Biochemist: We have an antibody Fv against a bacterial thioesterase domain-containing protein, numbered sequentially along each chain.

Target: MASRRTIITALGIEITEATHDRVSGTMPVNENTIQYAGFLHGGASVVLAETLASIGTFLHIDPNTQSCFGTEINASHLRSRTSGTVTGVALPIYKGRTTQVWEIQISGDDGKLVCISRCTCAIVNRPAAGTTSGAKGEPASTQEPE

Starting design: VH: QVQLQESGPGLVKPSETLSLTCTVSGFSIIKHGLHWVRQAPGKGLEWLGVIYYFIPTTYNTPFTSRLTISVDTSKNQFSLKLSSVTAADTAVYYCARQGDSGFDHWGQGTLVTVSS VL: EIVLTQSPDFQSVTPKEKVTITCRASQSVFDNLHWYQQKPDQSPKLLIKHASESVSGIPSRFSGSGSGTDFTLTINSLEAEDAATYYCQQSIRSPRTFGQGTKLEIK

A model of the two together, with the target as the first chain:
Amino acid sequence: MASRRTIITALGIEITEATHDRVSGTMPVNENTIQYAGFLHGGASVVLAETLASIGTFLHIDPNTQSCFGTEINASHLRSRTSGTVTGVALPIYKGRTTQVWEIQISGDDGKLVCISRCTCAIVNRPAAGTTSGAKGEPASTQEPE
Amino acid sequence: QVQLQESGPGLVKPSETLSLTCTVSGFSIIKHGLHWVRQAPGKGLEWLGVIYYFIPTTYNTPFTSRLTISVDTSKNQFSLKLSSVTAADTAVYYCARQGDSGFDHWGQGTLVTVSS
Amino acid sequence: EIVLTQSPDFQSVTPKEKVTITCRASQSVFDNLHWYQQKPDQSPKLLIKHASESVSGIPSRFSGSGSGTDFTLTINSLEAEDAATYYCQQSIRSPRTFGQGTKLEIK
């Protein structure tokens, strides 16, 4: 079966480490991630950052009873790139019961910082399958992290 | 306690498919990267690929056309299939779990010989 | 692909001496470099994670240092049981890669 096409696949994002305390991934700088003037699009960096933070938060939930969503992201774009690959590394800043905050540093092939970001993810409870009263008022169905 | 154990045939004929299963216990299979690594006799370690439960599988470049890694959460297993094998695929095959960093738990390894 | 080059390939060592093994990456791996010990007929065993972080159950004589492209594994006061092959490994980029290995033997 072919993989679902998502923004993650469209931008060529690959995950290289996914643990409770570190999530890392790469994204190429190419025709799918550049902006009008040919530089890496800041929004593409934000997609990478959100993806890494969402995965980090997902690793802390019980997917049978909980969902997680990004609720806020910010980013500072520090250096431009026109080619090569960027590497993002997400580290947790805060791991609460209903909220996690991750910091993401995105660097170029030369090791220099391209983007720094913070992403807040919410953790919500949902009723277990078969819970009658919860079925009508339950939040949106659980989705895999972005 | 975390355990991983490889199983499968130790002898495979050239051009056939090498198939291995890693059975795991003591941890949630959906919360870790699950890796296959091999080592040809007398040689170094070669990474083959990783599966995460909800993220597309990643393979080492030479193997992208021949290698499939899959997971069965109901059986606490993940598997390797390597098609069209040759003598160059003779190796000890390890399954490994990615912990906080690096591969913190490994199976015992299983030797697979590709021979007529 | 990131190539990891270890030095030396082989070293004959005396117990109680300090031993150093180096690993050089062809491009930056930041601190995402790990060290493994492999004894004959055994699986690799994680010794050091993230360049310098200790691993539970590993003797304190093992330590790691470095960042970026240049890394060192140090064994203070070598013991006979430390005769093994040592590998560095990066996991920051696909594909993950290992160094070629450094074999330590007791004199």

How does it sit?

Structural biologist: Every structure here, and every gain, loss or tie, is computed rather than measured. VH F54 rests against the target's helical I55, F58 and L59. VL I92 and R96 hydrogen-bond to target T16 on a strand, while VL D31 and R93 form salt bridges with target R22 and D109. Our reference is always the best design so far.

Biochemist: What does VL R93Y in CDR-L3 do?

Structural biologist: Predicted affinity holds about level, so the reference stays. Arginine's salt bridge to target D109 and contact with T85 give way to tyrosine packing against T26 and hydrogen-bonding to T87, apparently an even trade.

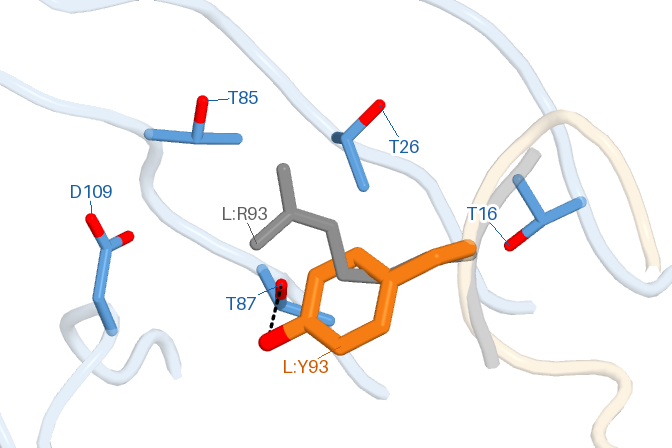
VL R93Y is shown with the old side chain gray, the new one orange and target residues, including T26, T87 and D109, blue. Dashes in these pictures mark polar contacts in a single prediction; only those that persist from model to model count as bonds in the text.

Biochemist: And VH I55V and D100P with VL I92L?

Structural biologist: That candidate ranks about the same and is set aside. In CDR-H2, valine still touches target I15, and in CDR-L3, leucine keeps the contacts with T16 and T87. The CDR-H3 proline's backbone gains a hydrogen bond to target T19, without net benefit.

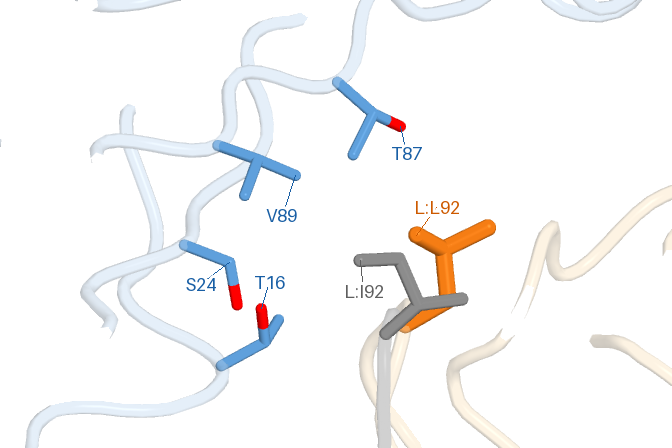
VL I92L is shown with target T16, S24, T87 and V89.

Biochemist: What about VH Y52T with VL Q27L and I92R?

Structural biologist: It ranks lower, and no reliable pose emerges. Beforehand, VH Y52 in CDR-H2 only grazes the target, VL Q27 in CDR-L1 has no stable contact, and VL I92 lies against target T87. Arginine may suit that spot poorly, but the mutations can't be separated.

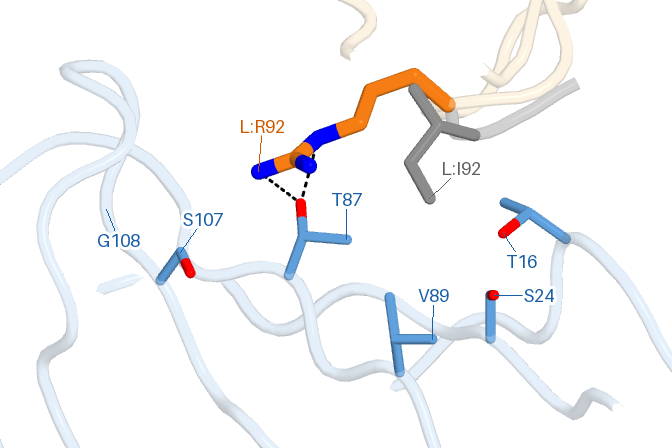
VL I92R is shown with target T16, T87, V89 and S107.

Biochemist: How does VL F30Q in CDR-L1 fare?

Structural biologist: Computed binding goes up, making this the reference. Phenylalanine leans on target G111, whereas glutamine just brushes V89 and S107, and VH Q98 gains a hydrogen bond to the target's T16 backbone. A polar residue may suit this lightly engaged position better.

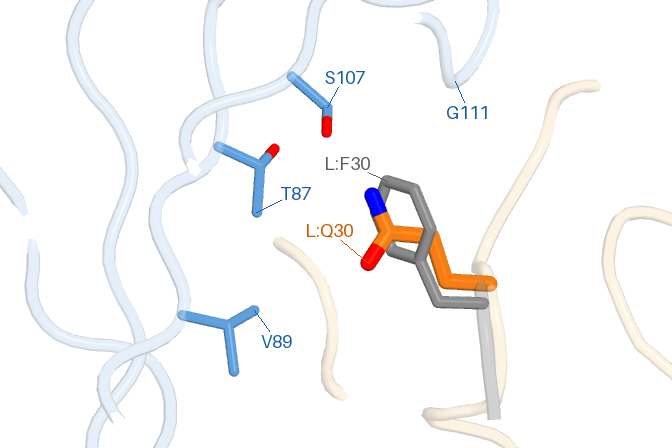
VL F30Q is shown with target V89, S107 and G111.

Biochemist: And VH S101G in CDR-H3?

Structural biologist: The ranking hardly moves, so serine stays. Both residues merely skim target E17, and the bond from VH Q98 to target T16 disappears at no evident cost.

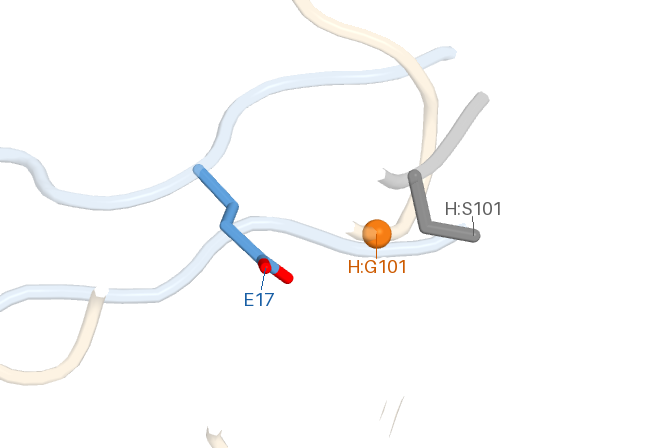
VH S101G is shown with target E17.

Biochemist: What comes of VH I29M and I55V with VL R96L?

Structural biologist: Predicted affinity rises, and all three carry forward. In CDR-L3, leucine loses arginine's hydrogen bond to target T16 but still packs there. VH V55 keeps target I15, and VH position 29 in CDR-H1 makes no lasting contact either way. Elsewhere, VH Y53 meets target F58, VH Q98 switches its bond to target A18, and VL N32 bonds to target E17. The loops may settle better, though no single mutation earns the credit.

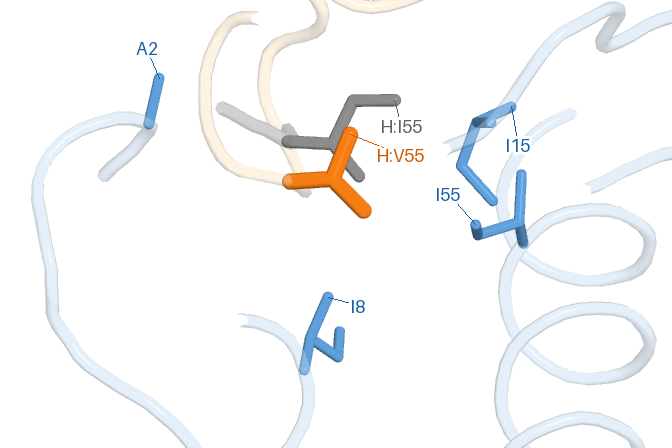
VH I55V is shown with target A2, I8, I15 and I55.

Biochemist: And VH I51T with VL I92L and R93K?

Structural biologist: This candidate ranks higher and becomes the reference. Lysine keeps the salt bridge to target D109 while shedding arginine's contacts with T26 and T85. Leucine preserves isoleucine's contacts, and VL S91 gains a hydrogen bond to target E17. VH position 51 in CDR-H2 stays off the interface, so any contribution is probably indirect.

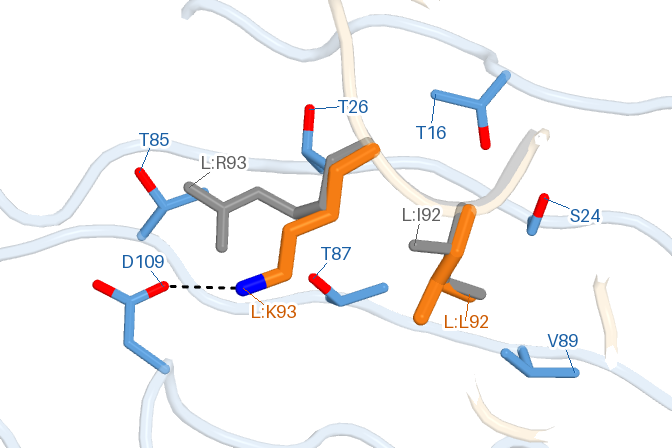
VL I92L and R93K are shown with target T16, T87 and D109.

Biochemist: What about VH Y52F and Q98T with VL K93R?

Structural biologist: Together they are expected to hurt. Phenylalanine still packs against target I15 and A18, and arginine still pairs with D109. But in CDR-H3, threonine loses glutamine's bond to the target's A18 backbone, and VH D100 loses its bonds to target H20. Threonine may be too short, although it isn't tested alone.

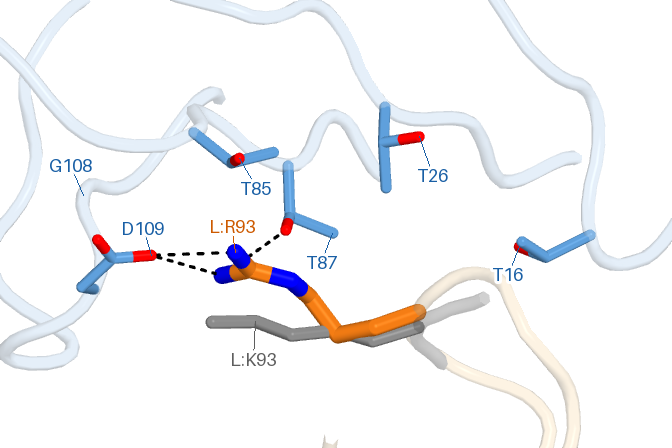
VL K93R is shown with target T85, T87 and D109.

Biochemist: And VL L92I by itself?

Structural biologist: Computed binding goes down. Both isomers touch target T87 and bond to T16 through their backbone, but VL S91, VL L96 and VH T58 lose contacts with target E17, T16 and E14, respectively. Branching nearer the backbone may unsettle this version of the loop, so leucine stays.

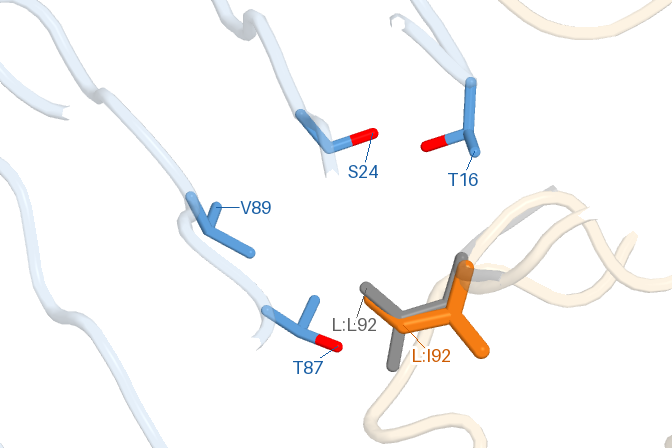
VL L92I is shown with target T16, S24, T87 and V89.

Biochemist: What does VH S101G do on the current reference?

Structural biologist: Here it ranks better and is kept. Serine's hydrogen bond to target E17 goes, as does that from VL N32, but the VH G102 backbone now bonds to that glutamate and VH D100 packs against target T19. Glycine's flexibility may permit this fit; its earlier neutral result suggests the surroundings matter.

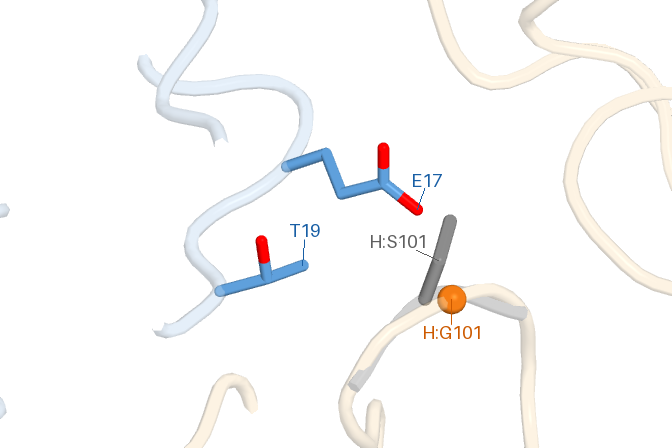
VH S101G is shown with target E17 and T19.

Biochemist: How about VH Y52Q and Q98D with VL D31K?

Structural biologist: Predicted affinity falls sharply, with no trustworthy pose to inspect. In the reference, the tyrosine covers target I15 and A18, the glutamine lies against E17, and the CDR-L1 aspartate pairs with R22. Losing the ring and placing like charges beside target E17 and R22 could each contribute.

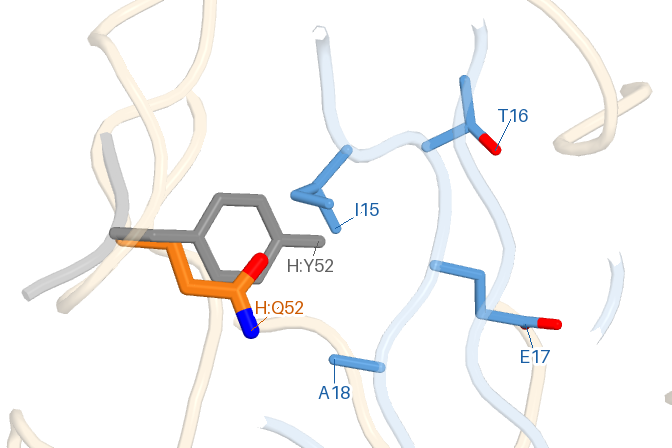
VH Y52Q is laid onto the reference pose beside target I15, T16, E17 and A18.

Biochemist: And VL H50E in CDR-L2?

Structural biologist: Computed binding is essentially unchanged, so histidine stays. It hydrogen-bonds to target E17 and rests against R22. Glutamate gains a salt bridge to R22 but sits near the negative E17, so attraction and repulsion may cancel.

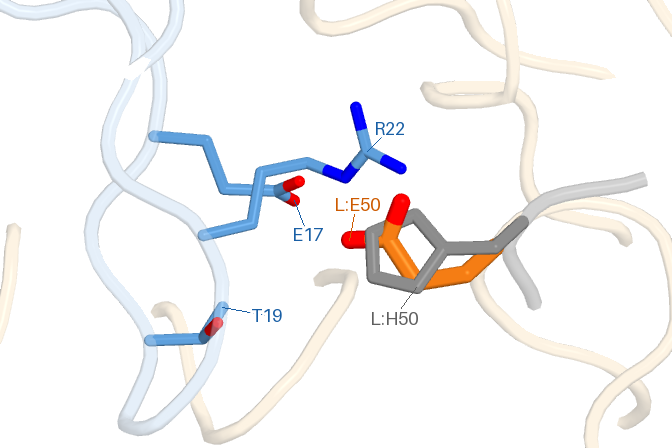
VL H50E is shown with target E17, T19 and R22.

Biochemist: What happens with VL S91R in CDR-L3?

Structural biologist: It ranks far worse. Arginine keeps serine's contacts and adds a salt bridge to target E17, yet VH G102 loses its bond there and VH D100 lets go of target H20. The bulky side chain plausibly crowds CDR-H3 away.

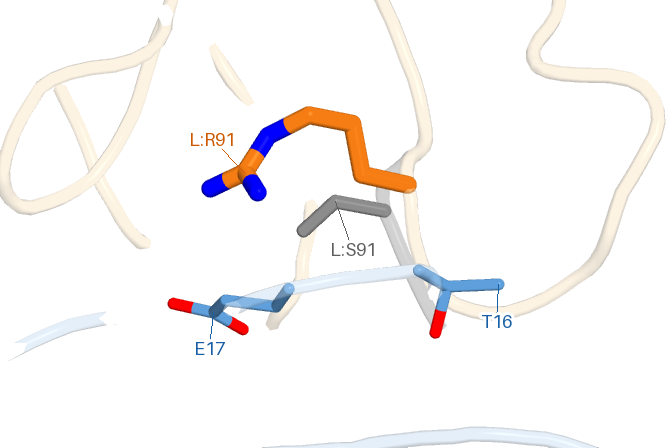
VL S91R is shown with target T16 and E17.

Biochemist: And VL S94K in the same loop?

Structural biologist: Predicted affinity falls. A hydrogen bond to target E14 becomes a salt bridge, but VH T58 no longer packs against target E14, nor VL L96 against target T16. Accommodating lysine seems to cost more than its charge returns.

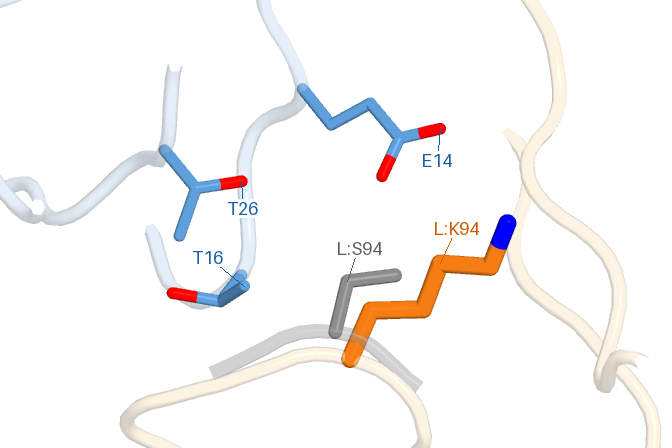
VL S94K is shown with target E14, T16 and T26.

Biochemist: What about VL L92I, S94T and L96D?

Structural biologist: Computed binding goes down steeply. The pose shifts, and these CDR-L3 residues leave target T16, T87 and E14 for R4, which aspartate pairs with and the others only graze. VH D100 also loses its bonds to target H20. Charge at a packing position may be responsible, though VL L92I already ranks lower alone.

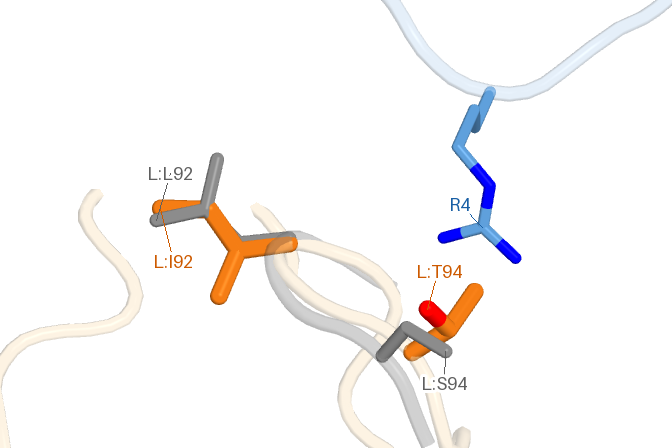
VL L92I and S94T are shown near target R4, with the old binder laid onto the new pose.

Biochemist: Which design ranks highest overall?

Structural biologist: The one carrying VH I29M, I51T, I55V and S101G with VL F30Q, I92L, R93K and R96L. It ranks far better than the start, and its interface is confidently predicted.

Final design: VH: QVQLQESGPGLVKPSETLSLTCTVSGFSMIKHGLHWVRQAPGKGLEWLGVTYYFVPTTYNTPFTSRLTISVDTSKNQFSLKLSSVTAADTAVYYCARQGDGGFDHWGQGTLVTVSS VL: EIVLTQSPDFQSVTPKEKVTITCRASQSVQDNLHWYQQKPDQSPKLLIKHASESVSGIPSRFSGSGSGTDFTLTINSLEAEDAATYYCQQSLKSPLTFGQGTKLEIK

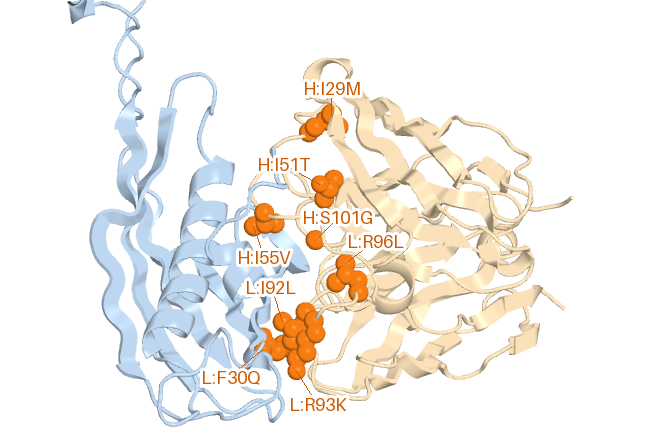
The whole final complex is shown with the target pale blue, the binder pale orange and side chains differing from the start as orange spheres.

Biochemist: So what does this target want from a binder?

Structural biologist: The predictions favor aromatic and aliphatic side chains in CDR-H2: VH Y53 and F54 against the target helix around F58, and VH Y52 and V55 over target I15. Along target E14 to H20, they favor hydrogen bonds from VH Q98, VH D100 and the VH G102 backbone, with glycine at VH 101. CDR-L3 does best with small serines at VL 91 and 94 and leucines at VL 92 and 96. VL D31 and K93 complement target R22 and D109, and glutamine outranks phenylalanine at VL 30.

They disfavor long, positive side chains at VL 91 and 94 and, less certainly, shortening VH Q98, reversing the charge of VL D31 or putting an acid at VL 96. A new salt bridge isn't expected to help when it costs the contacts around it.